Q: The target is a glutathione S-transferase family protein from Enterobacteriaceae, possibly a single domain of it, with this sequence: MITLWGRNNSTNVKKVLWTLEELELPYQQIQAGGKFGVNHDADYLAMNPNGLVPLLKDDETNLLLWESNAIVRYLAAQYGQKPAMG

The starting binder is a nanobody, numbered sequentially along its chain: QVQLQESGGGLVQAGGSLRLSCAASGRTSSIAVMGWFRQAPGTEREFVAAIEWSGGTTYYADSVKGRFTISIDKAKNTVYLQMNSLKPEDTAVYYCAAYSPLERGVLYIYWGQGTQVTVSS

Predicted starting complex, target first:
């Protein structure tokens, strides 16, 4: 399971969302940051002390990633071998 | 690599107390955060508490604040979860976790095998 924390109106979160959709990866999104809060909750800060969005967790690889460009590179490297879908 | 071994689970009546321990071995110098998660049957694994290894900053889920205390013994590479005022809804398998930086922006999560906590009413 891939979990993404972030709000839809964040440019950095949009990059990650776009990548997940392009790779046709199943994921759950938890609204976080701005009016949604969450990014200063205890569990979030334990994973990401800077409190910024996005944050991505991949249960298949046991990795936590932050910073949108690092997340995009990770998704492409880990899942980017999937066939293009019509 | 990091190995995590939990202990201290068991059966306890509501209102009682238990202390969980998790001993880390292996490349423990890379650990940044240790913590506890729990999972009841038919639910997703949920966060309970965490502690930063170097600074000692603690984090608690709202459902356990005031009842649970996380602490560390750096000499033993061990994290503890003191669970007081236990409720039946605290019944779960408790997993120890360690967050270890691999590189900037990337953490690896090590998991223990879990220890059962059962709180009877």
């Amino acid at each position: 399971m891939i979990t993404l924390w972030g709000r839809n109106n964040s440019t950095n979160v949009k990059k990650v969302l776009w990548t997940l959709e392009e790779l046709e990866l199943p994921y759950q999104q938890i609204q976080a940051g701005g009016k949604f809060g969450v990014n200063h909750d205890a569990d979030y800060l334990a994973m990401n002390p800077n409190g910024l969005v996005p944050l991505l967790k991949d249960d298949e690889t046991n990795l936590l990633l932050w910073e949108s460009n690092a997340i995009v590179r990770y998704l492409a490297a880990q899942y980017g071998q999937k066939p293009a879908m019509g | 690599q990091v190995q995590l071994q939990e202990s201290g689970g068991g059966l306890v009546q509501a209102g009682g107390s238990l202390r969980l321990s998790c001993a880390a071995s292996g490349r423990t110098s890379s650990i940044a955060v240790m913590g506890w998660f729990r999972q009841a049957p038919g639910t997703e694994r949920e966060f309970v508490a965490a502690i930063e290894w170097s600074g000692g900053t603690t984090y608690y889920a709202d459902s356990v604040k005031g009842r649970f205390t996380i602490s560390i013994d750096k000499a033993k590479n061990t994290v503890y979860l003191q669970m007081n005022s236990l409720k039946p809804e605290d019944t779960a398998v408790y997993y120890c976790a360690a967050y270890s930086p691999l590189e900037r922006g990337v953490l690896y999560i090590y998991w223990g095998q879990g220890t059962q906590v059962t709180v009877s009413s």

Where does it sit?

A: On a site that combines a helical patch, around the target's Ala42, Ala46 and Met47, with an exposed strand running from Asn62 toward Trp66. The nanobody's Phe47, Tyr59 and Tyr99 cover the patch, while CDR3 residues 105 to 109 follow the strand, making backbone hydrogen bonds. The structures and binding outcomes here all come from computation, not measurement.

Q: What does the first trial, Tyr99→Val/Leu107→Tyr, do?

A: Its predicted effect is negative. Both positions are in CDR3: Tyr99 originally rests against the target's Ala46 and Met47, and Leu107 against its Leu64 and Trp66. The variant has no reliable pose, so its contacts are unknown, but valine may be too short and tyrosine too bulky.

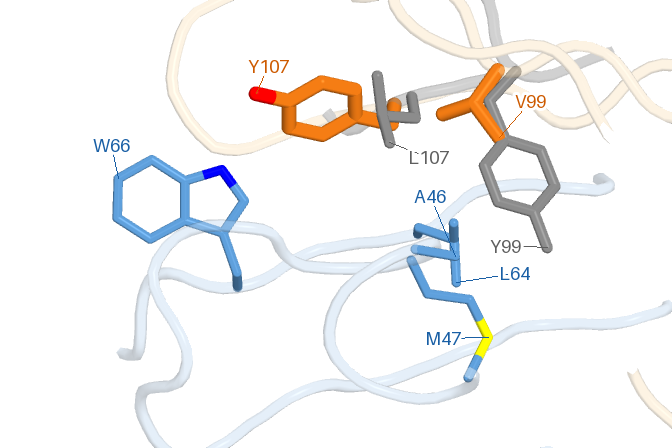
Tyr99→Val and Leu107→Tyr near target Ala46, Met47, Leu64 and Trp66, with old side chains gray, new ones orange and target residues blue. Here and below, any dashes link polar atoms that lie close in one sampled model; some don't hold up in repeat predictions, and the text doesn't count them.

Q: And Ala50→Tyr/Tyr99→Thr?

A: Predicted binding is sharply reduced. Ala50, in CDR2, only grazes the target's Ala46, and there may be no room for a ring. Threonine also removes most of Tyr99's hydrophobic surface. With no dependable model of the complex, either could be responsible.

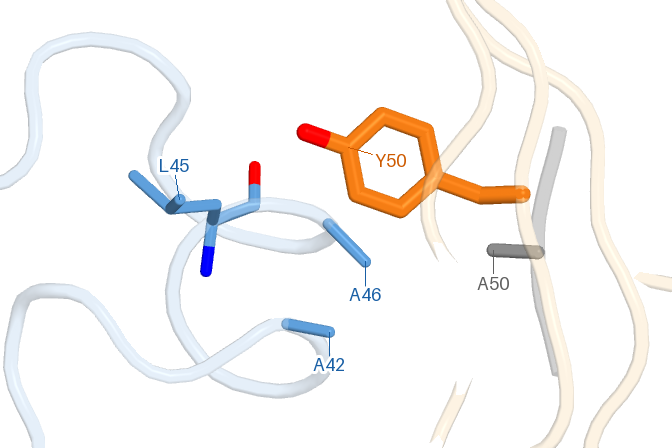
Ala50→Tyr beside target Ala42, Leu45 and Ala46.

Q: What about Tyr99→Met/Ile109→Ser?

A: The calculation strongly disfavors it and settles on no clear pose. Ile109 normally packs against the target's Asn62 and Leu64. Serine probably gives up that nonpolar cover, while flexible methionine may be a poor stand-in for Tyr99's flat ring.

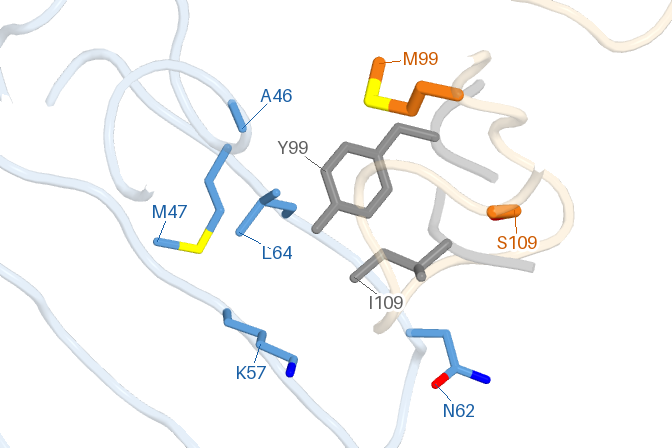
Tyr99→Met and Ile109→Ser with target Ala46, Met47, Lys57, Asn62 and Leu64.

Q: How does Ala50→Tyr/Val106→Trp fare?

A: It is predicted to impair binding severely. Val106, in CDR3, lies against the target's Leu63 and Leu65. Both substitutions put large rings in place of small side chains, so crowding is plausible, though the variant cannot be placed well enough to tell.

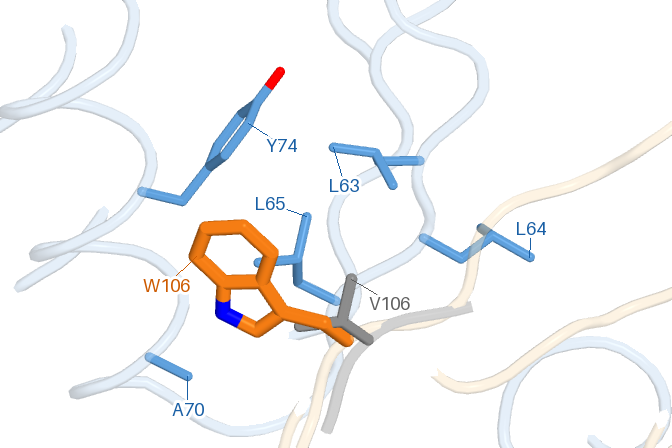
Val106→Trp among target Leu63, Leu64, Leu65, Ala70 and Tyr74.

Q: What happens with Val33→Ala/Leu102→Phe?

A: Predicted binding is reduced. Val33, in CDR1, just brushes the target's Ala46, as Leu102, in CDR3, does its Leu63. Such marginal contacts don't explain the loss, and the new pose is uncertain.

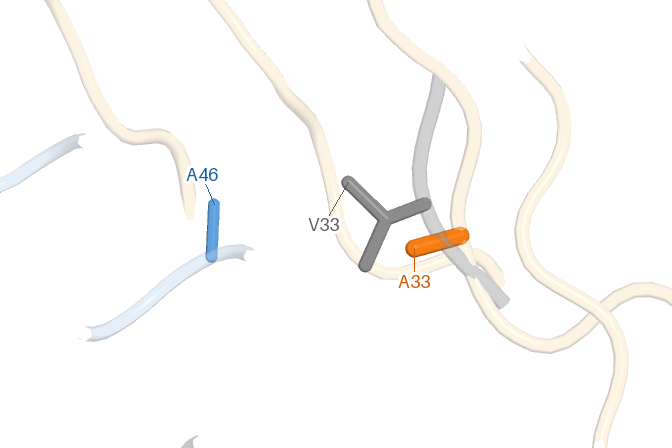
Val33→Ala next to target Ala46.

Q: And Tyr99→Asp/Gly105→Tyr?

A: The predicted effect is strongly negative, with no trustworthy pose. Aspartate would bring a charge to the target's nonpolar Ala46 and Met47. Gly105, in CDR3, forms a backbone hydrogen bond with the target's Trp66, a close approach that tyrosine might obstruct.

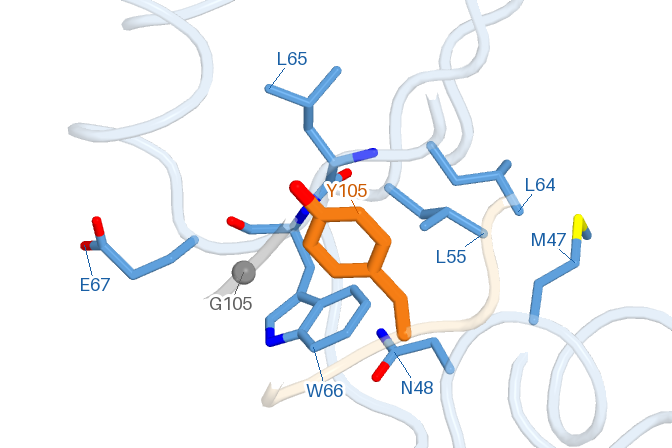
Gly105→Tyr, laid onto the earlier design's pose, near target Met47, Leu64, Leu65, Trp66 and Glu67.

Q: What of Glu52→Arg/Tyr99→Lys/Leu107→Met?

A: This set is heavily disfavored by the calculation. Glu52, in CDR2, starts at the fringe of the target's Pro49. Lysine, like aspartate, would put a charge where Tyr99 meets a hydrophobic surface, and methionine reshapes the side chain facing the target's Leu64 and Trp66. No convincing pose emerges to separate these effects.

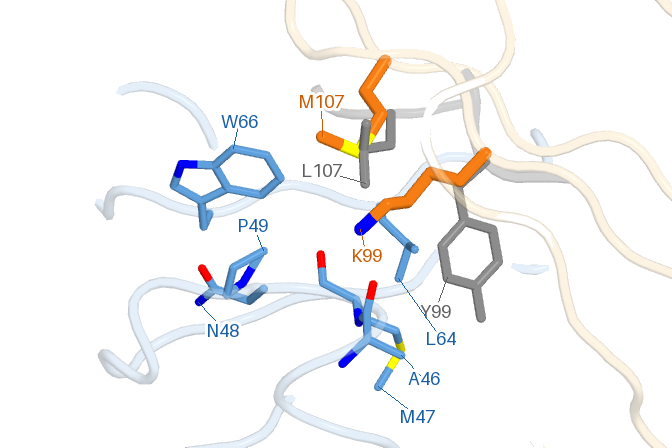
Tyr99→Lys and Leu107→Met, laid onto the earlier design's pose, near target Ala46, Met47, Pro49, Leu64 and Trp66.

Q: How about Val33→Gly/Tyr99→Asp/Tyr108→Trp?

A: Predicted binding falls steeply, and the placement is again unresolved. Glycine may loosen CDR1, and tryptophan enlarges the CDR3 ring that lies on the target's Asn62 and Leu63. Every replacement of Tyr99 so far accompanies a loss, suggesting that it matters, although it never changes alone.

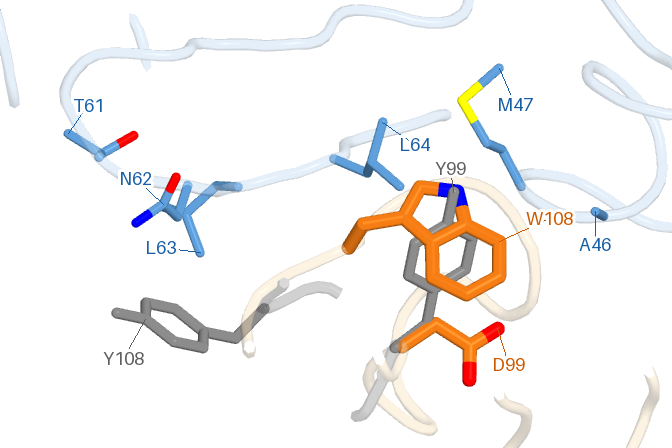
Tyr99→Asp and Tyr108→Trp, laid onto the earlier design's pose, with target Ala46, Met47, Asn62, Leu63 and Leu64.

Q: What does Val33→Phe/Gly105→Ala/Tyr108→Phe give?

A: A negative predicted effect. Phenylalanine adds bulk near the target's Ala46, alanine adds a methyl near its Trp66, and position 108 loses a hydroxyl. Without a credible pose, the cause stays open.

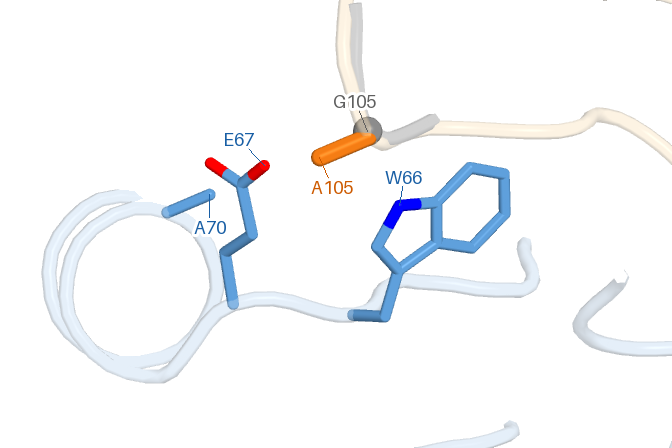
Gly105→Ala near target Trp66, Glu67 and Ala70.

Q: And Tyr108→Ala/Ile109→Val?

A: The pair is predicted to impair binding. Both substitutions trim side chains that cover the target's strand from Asn62 to Leu64. Lost packing is a reasonable inference, though the modelled arrangement is too uncertain to confirm it.

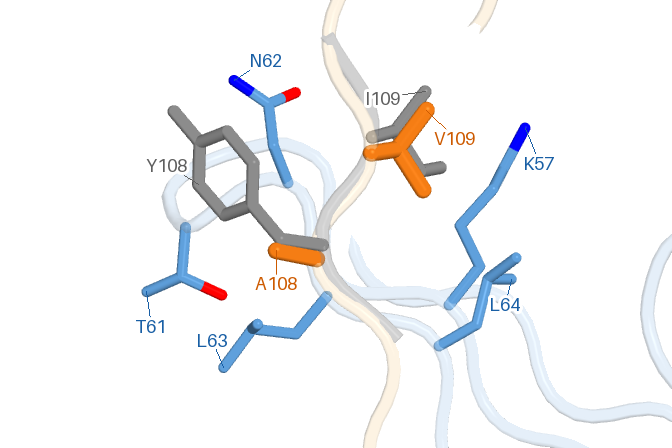
Tyr108→Ala and Ile109→Val by target Lys57, Thr61, Asn62, Leu63 and Leu64.

Q: What comes of Gly105→Ser/Tyr108→Arg?

A: Predicted binding is improved, and this variant replaces the starting design as the current lead. Ser105 keeps the backbone bond to the target's Trp66, adds a hydrogen bond from its side chain to that residue's backbone, and packs against Trp66 and Glu67. A small hydroxyl seems to suit this spot, offering a bond that alanine cannot and little of tyrosine's bulk. Arg108 preserves the contacts with the target's Asn62 and Leu63, and Ile109 now also reaches its Lys57. Neither substitution is tested alone.

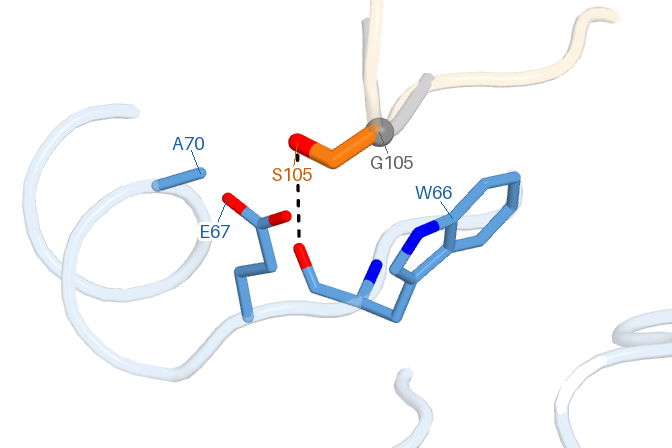
Gly105→Ser with target Trp66, Glu67 and Ala70.

Q: From that lead, what does Arg104→Pro/Arg108→His do?

A: Predicted binding is essentially unchanged, so the current lead stays. Arg104, in CDR3, only skims the target's Trp66 and Glu67, and proline makes no lasting contact. His108 still lies on the target's Leu63 and trades packing on Asn62 for a hydrogen bond to its backbone. The effects may be small or may cancel.

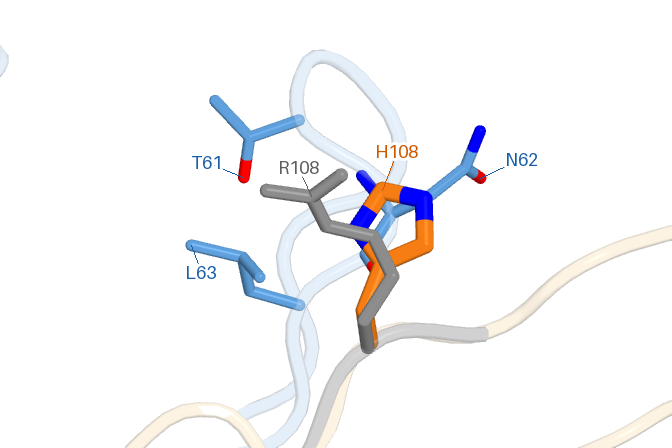
Arg108→His beside target Thr61, Asn62 and Leu63.

Q: And Glu52→Arg/Leu107→Ser/Arg108→His?

A: The calculation strongly favors it, and all three substitutions join the current lead. Where glutamate hardly met the target's Pro49, the longer Arg52 packs against it and hydrogen-bonds to the backbone of its Leu45. Ser107 gives up packing on the target's Leu64 but keeps the backbone bond to it and the contact with Trp66. His108 bonds to the backbone of the target's Asn62 while packing on Asn62 and Leu63. In this design, Arg104 also forms a salt bridge with the target's Glu67.

Hydrogen bonds to the target's backbone plausibly contribute, but the credit is shared. Arg52 also appears in the earlier, heavily disfavored set with Lys99 and Met107, so its context evidently matters.

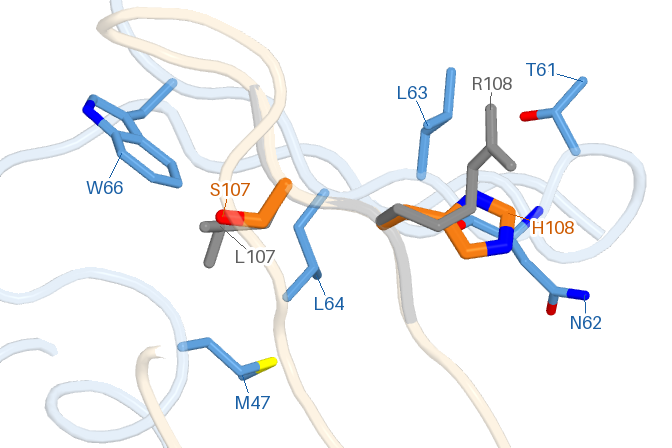
Leu107→Ser and Arg108→His with target Met47, Asn62, Leu63, Leu64 and Trp66.

Q: How does Val33→Leu/Tyr59→Met/Arg104→Pro compare with that lead?

A: Its predicted effect is negative. Leu33 makes fuller contact with the target's Ala46, but Met59, in CDR2, holds only Ala42 and Ala46 where tyrosine also covered Leu45. Proline cannot keep the salt bridge to the target's Glu67 and merely grazes Trp66. Arg52 also stops packing on the target's Pro49, and Ile109 on its Asn62.

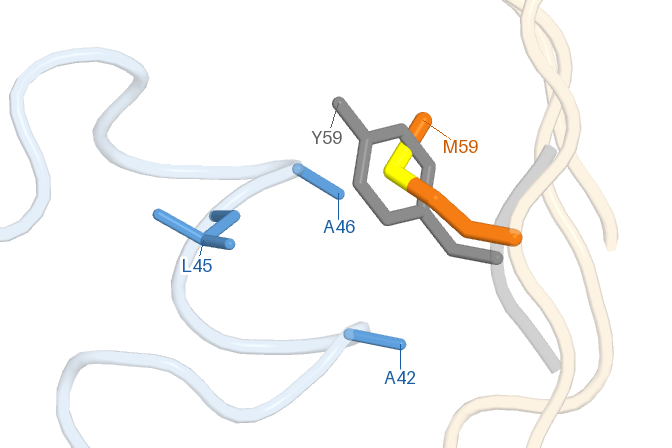
Tyr59→Met against target Ala42, Leu45 and Ala46.

Q: What about Tyr59→Met/Leu102→Ile/Arg104→Pro?

A: Predicted binding is reduced here too. Ile102, like leucine, hardly reaches the target's Leu63. Met59 again misses the target's Leu45, and the salt bridge is gone. The framework's Phe47 loses the target's Ala42, and Arg52 its packing on Pro49. Pro104 may cost more now than in its earlier trial, when there was no salt bridge to lose.

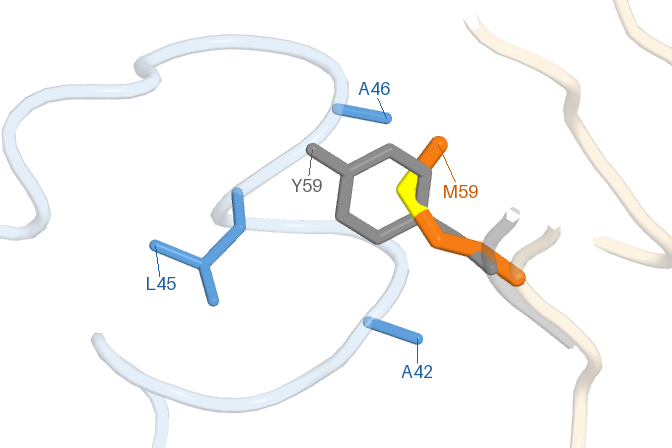
Tyr59→Met near target Ala42, Leu45 and Ala46.

Q: And Tyr59→Met/Pro101→Leu?

A: Predicted binding stays about level, and the current lead is kept. This time Met59 covers the target's Ala42, Leu45 and Ala46, as tyrosine does. Leu101, in CDR3, reaches the target's Trp66 where proline had no stable contact, while His108 and Ile109 stop packing on its Asn62. Methionine thus seems tolerable, which points toward Pro104 in the previous two trials, unless Leu101 is masking a cost.

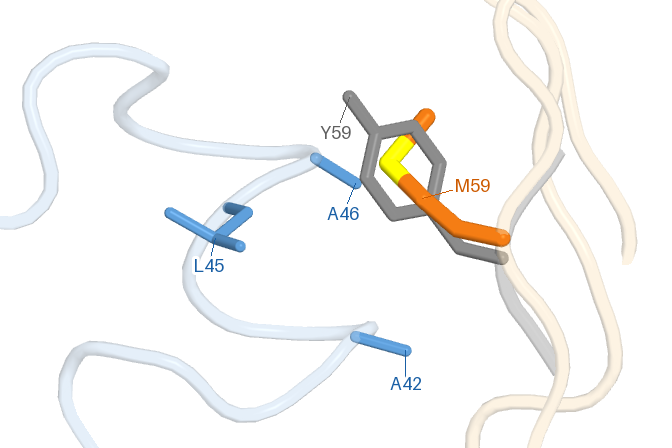
Tyr59→Met alongside target Ala42, Leu45 and Ala46.

Q: What does Val33→Leu/Ile109→Leu do?

A: It is predicted to impair binding greatly. Leu109 keeps the backbone bond to the target's Asn62 but loses isoleucine's packing on Lys57, Asn62 and Leu64. Leu33 presses on the target's Ala46 while Tyr99 loses that contact, perhaps displaced. Isoleucine's branching may fit the strand better than leucine's, but either substitution could account for the drop.

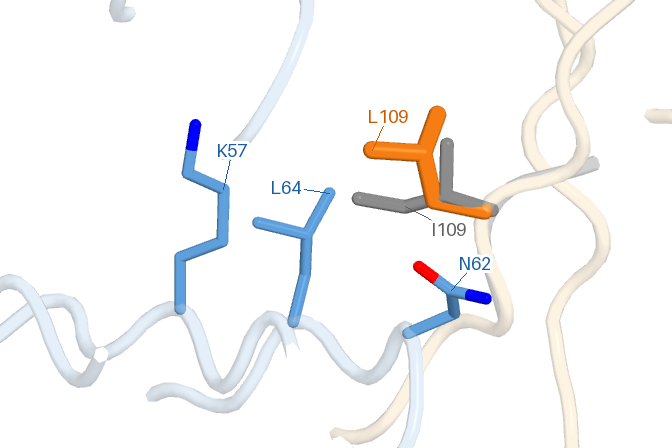
Ile109→Leu by target Lys57, Asn62 and Leu64.

Q: Which design is best overall?

A: The one carrying Glu52→Arg/Gly105→Ser/Leu107→Ser/Tyr108→His relative to the start. Its predicted binding is much improved, though confidence in the modelled interface is only moderate. Its sequence is: QVQLQESGGGLVQAGGSLRLSCAASGRTSSIAVMGWFRQAPGTEREFVAAIRWSGGTTYYADSVKGRFTISIDKAKNTVYLQMNSLKPEDTAVYYCAAYSPLERSVSHIYWGQGTQVTVSS

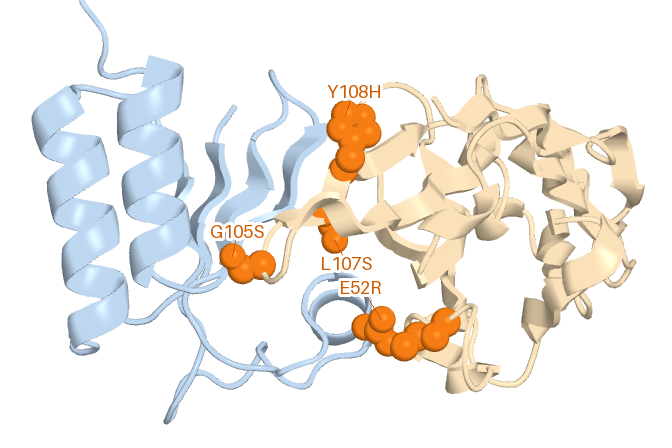
The whole final complex, with the target pale blue, the binder pale orange and side chains that differ from the start as orange spheres.

Q: What does this target want from a binder?

A: The predictions favor a CDR3 that pairs with the backbone of the target's Asn62, Leu64 and Trp66. Along that stretch, they favor small polar serines at binder positions 105 and 107, a compact hydrophobic valine at 106, a hydrogen-bonding histidine at 108 and isoleucine at 109. Arg104 supplies a positive charge opposite the target's Glu67.

Over the target's helical patch, they favor broad hydrophobic cover from the binder's Phe47, Tyr99 and Tyr59, where methionine may also serve. At the patch's edge, a long hydrogen-bond donor such as Arg52 can reach the backbone of the target's Leu45.

They argue against replacing the binder's Tyr99, Ile109 or Val33, placing large rings at 50, 105, 106 or 107, and using proline at 104 once the salt bridge is present. Since every trial combines substitutions, these preferences are inferences from groups of changes.